Redesigning a minibinder for a Megamonas transcriptional regulator

The target was a helix-turn-helix transcriptional regulator from Megamonas, or possibly one domain of it.

Target sequence: KNPLHLGMGSMSKQYRLSKACTLLRKTSLSITDISYTVGFQHAPYFTKLFTQYIGETPSEYRKEYMRFGEDSFS

Starting minibinder: SPARRAELAAIAAEIEEIEDAIVAALSLLYPEDPDAPPPTTTTITTATATLATLRRRLQRILKRLKKLGEEKLIRRVRTNLWFVAD

Structure prediction before any mutation:
Amino acid sequence: KNPLHLGMGSMSKQYRLSKACTLLRKTSLSITDISYTVGFQHAPYFTKLFTQYIGETPSEYRKEYMRFGEDSFS
Amino acid sequence: SPARRAELAAIAAEIEEIEDAIVAALSLLYPEDPDAPPPTTTTITTATATLATLRRRLQRILKRLKKLGEEKLIRRVRTNLWFVAD
């Protein structure tokens, strides 16, 4: 289990990243806009943190799971 | 096989339902409005119980996905398990 950064509070980080994942899948908001929407002050830090905990960049996550394309599971 | 594709589609739909429920439950615990009152004890208890149920559903889905060998969905479920870790 990775140590959590205390600047954002450990439990709120999970909430913010879970919300970011939902926005990435359901909206066309830019990565920068999503970062500010979920409470980060710096988009590059959001990208670093997202990648650390999710295991892929926000852009890669969106490409993999975005809803407005056809389902790729067939 | 069409049966495998149908099973994976159903699993993906359940994961999405769980993801939406996770965000809803977490939003009750961490109100974004600084002027909002803190959540009541009843709200905390209900949201925590909901998250525990969602964690159990994800664990069952993970076991099914490991048998199917679907790495993309396995990663998605593991991420959501982190979101609901206590």
């Amino acid at each position: 289990k990775n140590p959590l950064h205390l600047g954002m509070g450990s439990m709120s980080k999970q909430y913010r990243l879970s919300k970011a994942c939902t926005l990435l899948r359901k909206t066309s908001l830019s990565i920068t806009d999503i970062s500010y929407t979920v409470g980060f002050q710096h988009a590059p830090y959001f990208t670093k943190l997202f990648t650390q905990y999710i295991g892929e960049t926000p852009s890669e996550y969106r490409k993999e799971y975005m809803r407005f394309g056809e389902d790729s599971f067939s | 096989s069409p049966a495998r594709r149908a099973e994976l589609a159903a699993i993906a739909a359940e994961i999405e339902e769980i993801e939406d429920a996770i965000v809803a439950a977490l939003s009750l615990l961490y109100p974004e409005d600084p002027d909002a009152p803190p959540p009541t004890t009843t709200t905390i208890t209900t949201a925590t119980a909901t998250l525990a149920t969602l964690r159990r559903r994800l664990q069952r889905i993970l076991k099914r996905l490991k048998k199917l060998g679907e790495e993309k969905l396995i990663r998605r479920v593991r991420t959501n398990l982190w979101f609901v870790a206590d």

All structures and outcomes here were predicted by computer rather than measured, and real binding may differ.

The first candidate changed Glu16 to Asn in the binder's first helix, where the glutamate lay against the target's Arg67 and formed a salt bridge with it. This binder was expected to bind less avidly than the starting design, which remained the current lead. Asn16 made no lasting contact with the target, probably because a shorter, neutral side chain could not replace the charge pair.

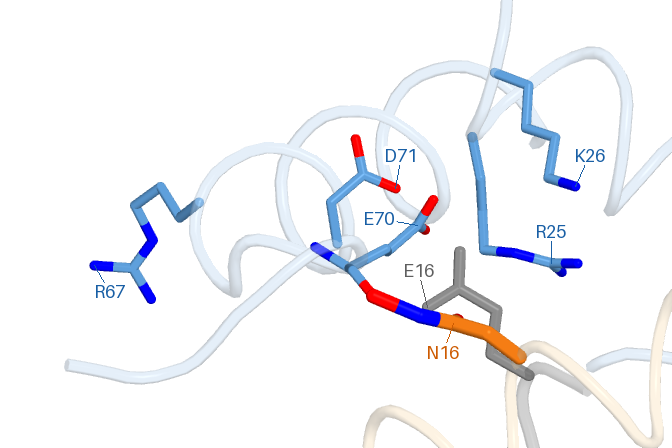
Glu16 to Asn, with the old side chain in gray, the new one in orange, and target residues including Lys26 and Arg67 in blue. In every panel, a dashed line is a polar contact in that particular model; the text counts only contacts that most of the models share.

Next came Arg5 to Glu in the first helix, with Tyr30 to Phe and Glu32 to Asp in the following loop. Arg5 had touched the target's Ser74, and Tyr30 its Met11 and Tyr15, while Glu32 had bonded to its Tyr15 and Lys19. With these in place, predicted binding was about the same, and none was kept. Glu5 only grazed Ser74, but Phe30 and Asp32 retained their partners, suggesting that the binder could spare the tyrosine's hydroxyl.

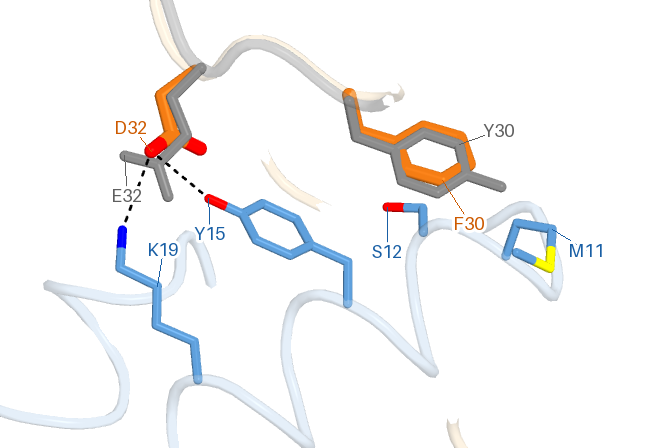
Tyr30 to Phe and Glu32 to Asp, beside the target's Met11, Tyr15 and Lys19.

Glu19 to Thr replaced a first-helix residue that rested on the target's Arg25 in a salt bridge. The candidate was predicted to underperform the current lead by a wide margin. It could not be placed on the target with confidence, which suggested that this charge pair helped anchor the binder.

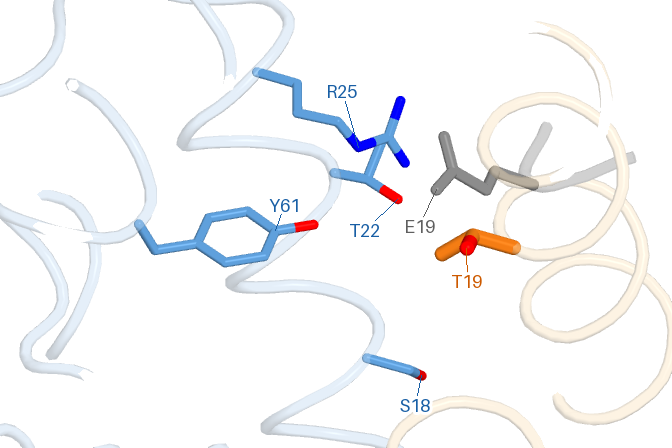
Glu19 to Thr, near the target's Thr22, Arg25 and Tyr61.

Tyr30 to Leu, next to the target's Met11 and Tyr15, was paired with Phe83 to Met in the third helix. Phe83 had nestled among the target's Gln14, Leu17, Ser18, Cys21 and Ile54. The takeaway was that predicted binding deteriorated sharply. Leu30 kept both neighbours, whereas Met83 touched only Ser18. Lost hydrophobic packing at position 83 was the likelier cause, though neither substitution was tested alone.

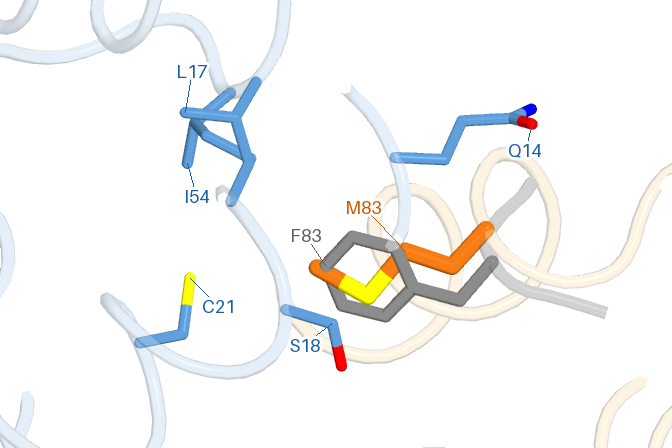
Phe83 to Met, among the target's Leu17, Ser18, Cys21 and Ile54.

Phe83 to Trp then put a larger ring into that same patch around the target's Leu17 and Ile54. This binder was expected to bind far less avidly than the current lead. No reliable bound arrangement emerged, perhaps because tryptophan's fused rings did not fit the space.

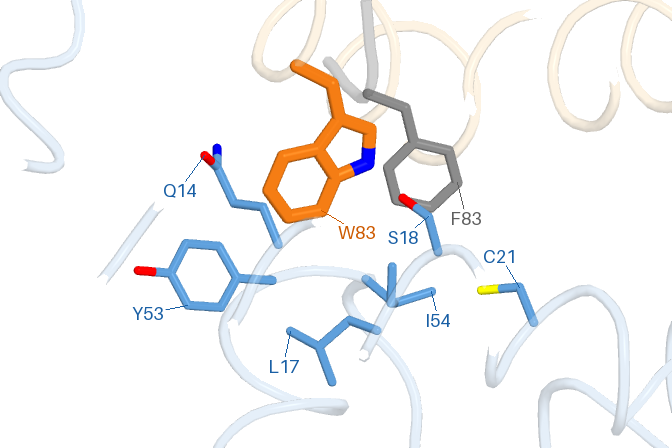
Phe83 to Trp, with the target's Leu17, Cys21, Tyr53 and Ile54.

Another candidate combined Tyr30 to His with two third-helix substitutions, Arg76 to Ala and Thr79 to Ser. Tyr30 had touched the target's Met11 and Tyr15, Arg76 its Tyr65, and Thr79 its Ile54. With all three in place, modelled binding was much worse. The binder's position became uncertain. Smaller side chains may have given up useful packing, but no single substitution could be blamed.

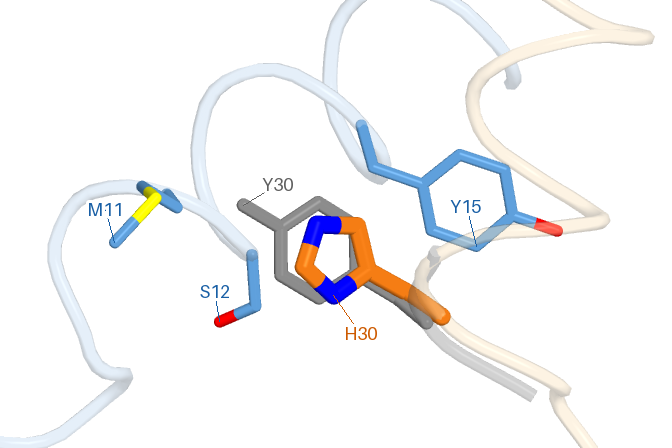
Tyr30 to His, overlaid on the earlier pose beside the target's Met11, Ser12 and Tyr15.

Glu32 to Asp returned, now with Trp82 to Tyr in the third helix. Glu32 had engaged the target's Tyr15 and Lys19, and Trp82 had lain against its Gln14, Leu17 and Tyr53. The candidate was predicted to outperform the current lead, and both substitutions were carried forward. Asp32 kept only the Lys19 salt bridge, while Tyr82 kept a backbone hydrogen bond to Gln14 and touched Gln14 and Tyr53. These sparser contacts did not explain the gain.

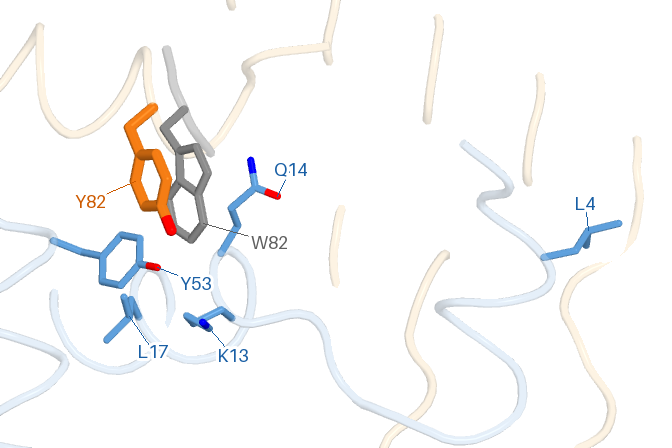
Trp82 to Tyr, beside the target's Gln14, Leu17 and Tyr53.

Leu26 to Met and Phe83 to Ile followed. Leu26, in the first helix, had leaned on the target's Tyr15, and Phe83 had occupied the patch around its Leu17 and Ile54. This binder was expected to bind far less avidly than the current lead. It had no dependable placement. Isoleucine branches close to the backbone and may have fitted poorly, although Met26 could also have contributed.

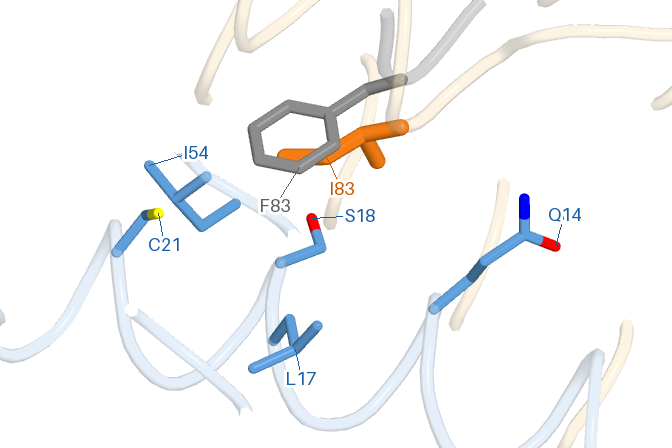
Phe83 to Ile, among the target's Leu17, Ser18, Cys21 and Ile54.

Glu19 to Arg reversed the charge of the binder residue paired with the target's Arg25. With arginine in place, computed binding was much worse. The prediction settled on no convincing complex, plausibly because an attraction had become a repulsion between positive side chains.

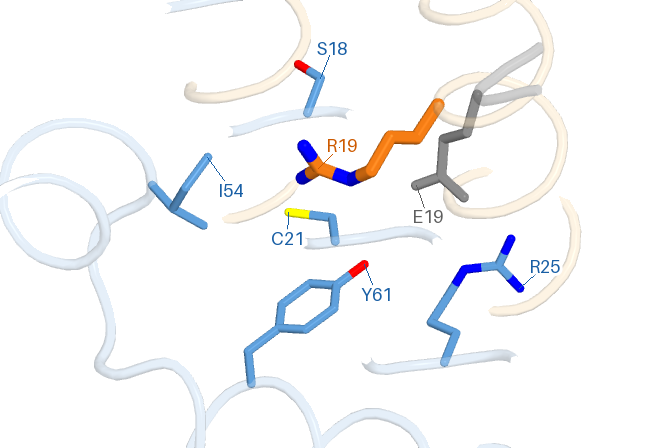
Glu19 to Arg, near the target's Cys21, Arg25 and Tyr61.

Tyr30 to Arg altered the loop residue that, in the current lead, touched the target's Met11, Ser12 and Tyr15. The candidate was predicted to fall far short of the current lead. Arg30 left those partners for the target's Leu6 and came near its Arg16. Lost packing and the meeting of like charges probably both hurt.

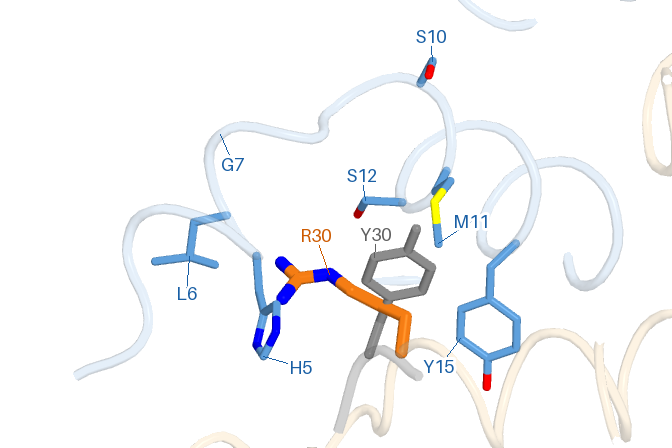
Tyr30 to Arg, with the target's Leu6, Met11, Ser12 and Tyr15.

Tyr30 to Gln, at that same loop site, came with Arg76 to Gln. Arg76 had sat near the target's like-charged Arg25, while resting on its Tyr65 and making a backbone hydrogen bond to it. The upshot was a steep drop in predicted binding. The binding geometry was unresolved, so any relief from repulsion was apparently outweighed by losses at one or both positions.

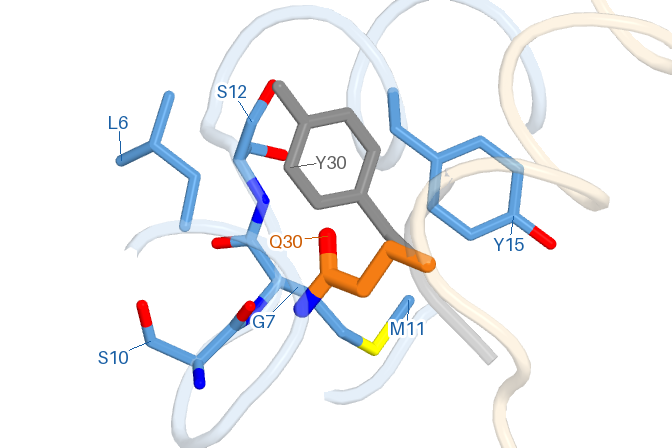
Tyr30 to Gln, overlaid on the earlier pose near the target's Met11, Ser12 and Tyr15.

The next pair was Leu73 to Lys in the third helix and Ala85 to Leu in the binder's tail. Leu73 had no stable target contact in the current lead, and Ala85 only brushed the target's Gln14. This binder was expected to bind far less avidly. It could not be positioned reliably, and the slight contacts of the old residues offered little explanation.

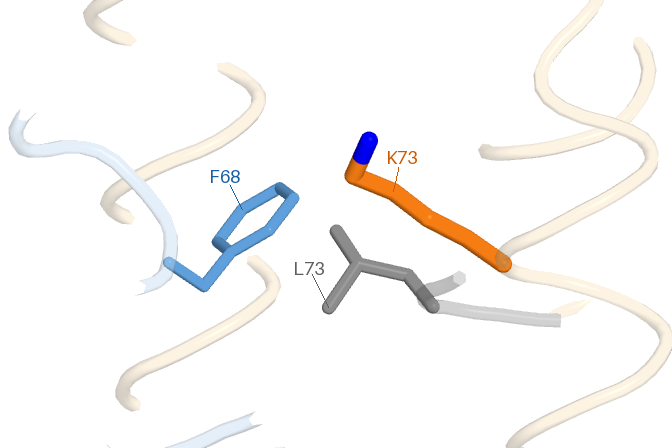
Leu73 to Lys, overlaid on the earlier pose near the target's Phe68.

Glu16 to Asp was then combined with Tyr82 to Lys. At this stage Glu16 just grazed the target's Lys26, while Tyr82 lay against its Gln14 and Tyr53. With both in place, modelled binding was much worse. No trustworthy pose emerged. Putting a charge where a ring had met Tyr53 may have been costly, but the shorter acid could not be ruled out.

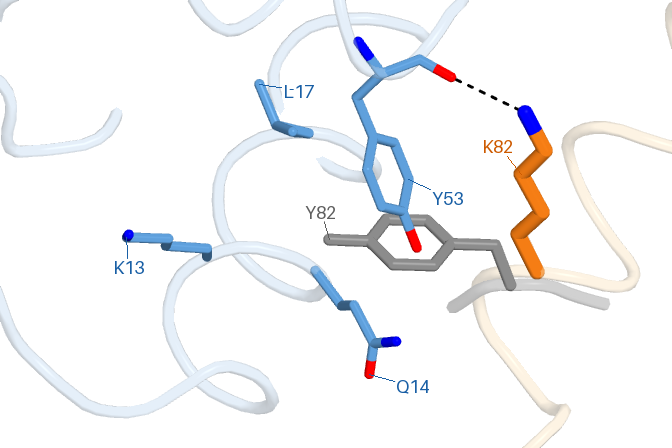
Tyr82 to Lys, beside the target's Lys13, Gln14 and Tyr53.

Thr79 to Ile changed a third-helix residue that touched the target's Ile54. The candidate was predicted to outperform the current lead and took its place. Ile79 kept that contact and also reached the target's Tyr61, so trading a hydroxyl for more hydrocarbon probably suited this nonpolar surface. Elsewhere, the binder's Glu16 regained its packing and salt bridge with the target's Arg67, and Tyr30 lost touch with the target's Ser12.

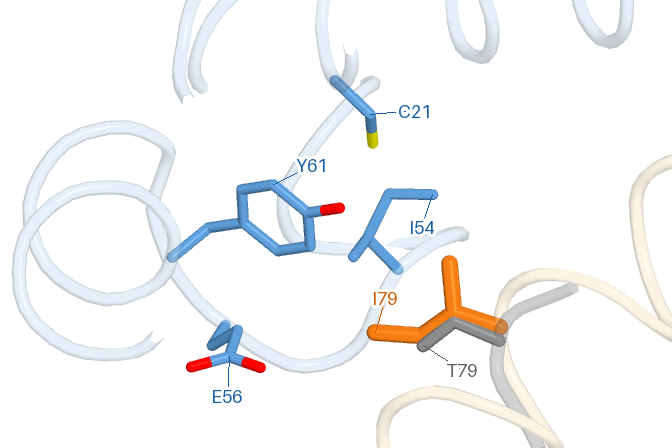
Thr79 to Ile, with the target's Cys21, Ile54 and Tyr61.

Arg75 to Asn, one helical turn away, replaced the binder's salt-bridge partner for the target's Glu64. The takeaway was that predicted binding held steady, and the current lead stayed. Asn75 formed hydrogen bonds to the target's Glu56 and Tyr65, which may have made up for the missing charge pair.

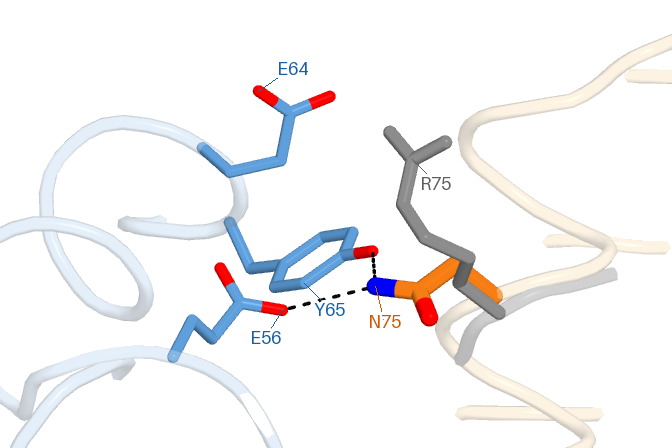
Arg75 to Asn, near the target's Glu56, Glu64 and Tyr65.

Ser27 to Gly, Glu70 to Ser and Tyr82 to Ile arrived together. Ser27, in the first helix, had touched the target's Tyr15, and Tyr82 its Gln14 and Tyr53, while the binder's loop residue Glu70 had no regular partner. This candidate was expected to bind about as avidly as the current lead and was not kept. The binder shifted, with Gly27 scarcely reaching Tyr15 and Glu16 no longer lying against the target's Arg67. Ser70 hydrogen-bonded to the backbone of the target's Phe73, and Ile82 retained the Tyr53 contact and the backbone bond to Gln14. Gains and losses may have cancelled.

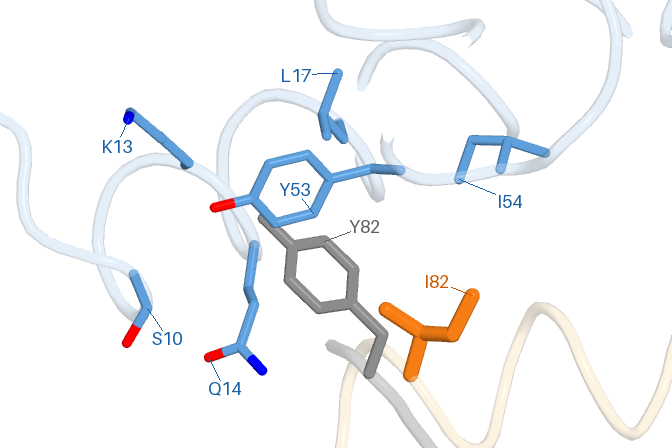
Tyr82 to Ile, beside the target's Gln14, Leu17 and Tyr53.

Tyr82 to Ile appeared again, alongside Leu26 to Gln and Phe83 to Leu. Leu26 had rested on the target's Tyr15, Tyr82 on its Gln14 and Tyr53, and Phe83 in the patch around its Leu17 and Ile54. With these in place, predicted binding was better, and the candidate became the current lead. Gln26 stayed against Tyr15 and added a hydrogen bond to the target's Ser18. Ile82 kept Tyr53 and the backbone bond to Gln14, while Leu83 touched Leu17, Ser18 and Ile54. The new bond may have helped, and leucine, which branches at the same carbon as phenylalanine, may have fitted where methionine, tryptophan and isoleucine had not. The credit, however, belonged to the combination.

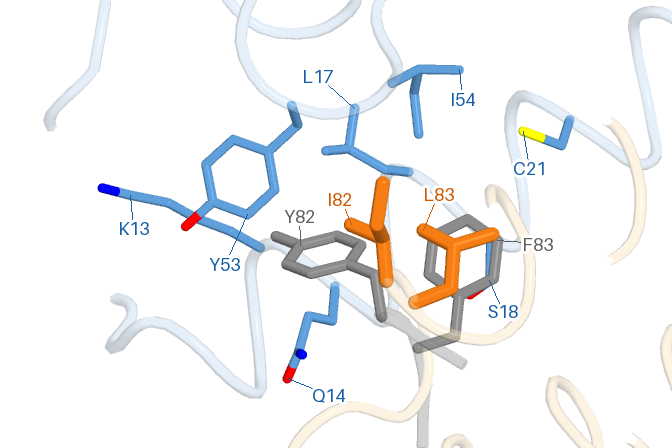
Phe83 to Leu and Tyr82 to Ile, among the target's Leu17, Ser18, Tyr53 and Ile54.

Tyr30 to Thr put a small polar residue where the ring had met the target's Met11 and Tyr15. The candidate was predicted to perform like the current lead, which was retained. Thr30 touched the target's Ser12 and Tyr15. The binder also gained a salt bridge from Glu16 to the target's Lys26, packing from Asp32 to its Tyr15, and a backbone hydrogen bond from Leu83 to its Gln14. A ring was apparently dispensable here, perhaps because these adjustments compensated.

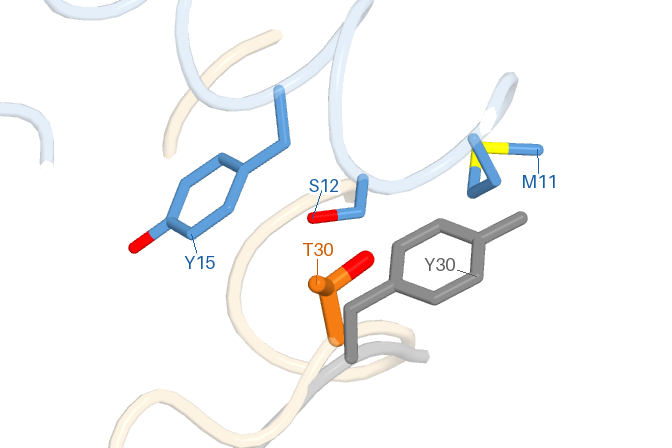
Tyr30 to Thr, beside the target's Met11, Ser12 and Tyr15.

Glu19 to Lys was paired with Ala85 to Lys. Glu19 had held its salt bridge to the target's Arg25, and Ala85 by now made a backbone hydrogen bond to the target's Gln14. The upshot was that predicted binding deteriorated greatly. No clear bound arrangement was found. Charge reversal at binder position 19 was the likely cause, given the earlier arginine result, although the tail substitution may have added to it.

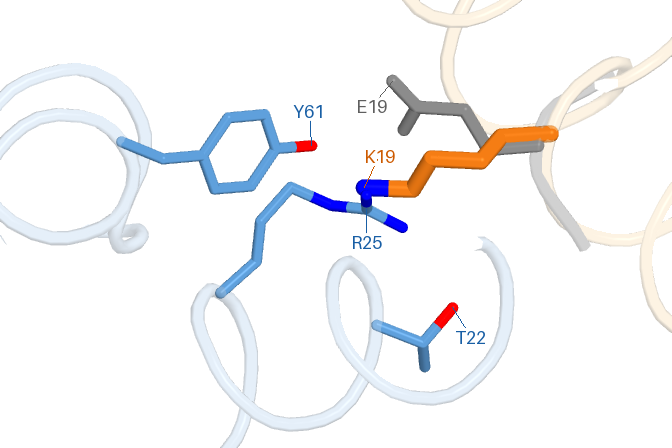
Glu19 to Lys, overlaid on the earlier pose near the target's Thr22, Arg25 and Tyr61.

The best design overall was therefore the one carrying Leu26 to Gln, Glu32 to Asp, Thr79 to Ile, Trp82 to Ile (by way of Tyr) and Phe83 to Leu. It was predicted to bind far better than the starting design, and its interface was modelled with confidence.

Final sequence: SPARRAELAAIAAEIEEIEDAIVAAQSLLYPDDPDAPPPTTTTITTATATLATLRRRLQRILKRLKKLGEEKLIRRVRINLILVAD

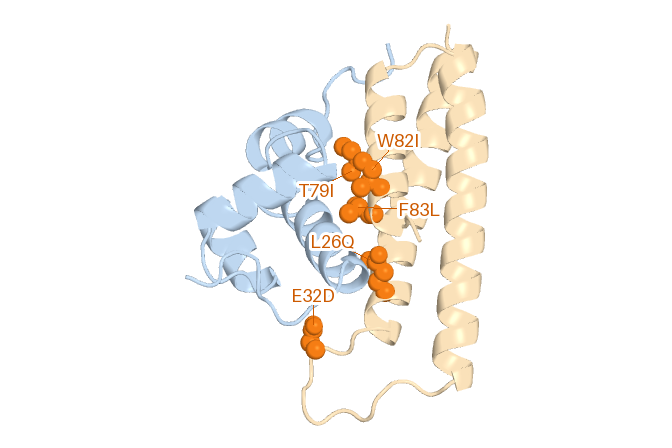
The whole final complex, with the target in pale blue, the binder in pale orange, and side chains that differ from the start as orange spheres.

Along the binder's first helix and loop, the predictions favored acids facing the target's positive residues. Glu19 opposite Arg25 was the clearest case, since every candidate that replaced it fared far worse. Glu16 was also worth keeping, and Asp20 and Asp32 paired with the target's Lys26 and Lys19. Binder positions 26, 27 and 30 gathered around the target's Tyr15. Glutamine at 26 offered both packing and a hydrogen bond, and position 30 accepted tyrosine, threonine or, in one combination, phenylalanine.

On the third helix, the predictions favored medium-sized hydrophobic side chains: Ile79 against the target's Ile54 and Tyr61, Ile82 against its Tyr53, and Leu83 among its Leu17, Ser18 and Ile54. Tyrosine also served at 82 and phenylalanine at 83, while position 75 took either arginine or asparagine. The best design kept Lys72 and Arg76 against the target's Tyr65, and Leu73 against its Phe73. The predictions most clearly disfavored losing the acid at 19, arginine at 30 and tryptophan at 83. Methionine or isoleucine at 83, lysine at 73 or 82, and replacing Arg76 also looked risky, though these were tested only alongside other substitutions.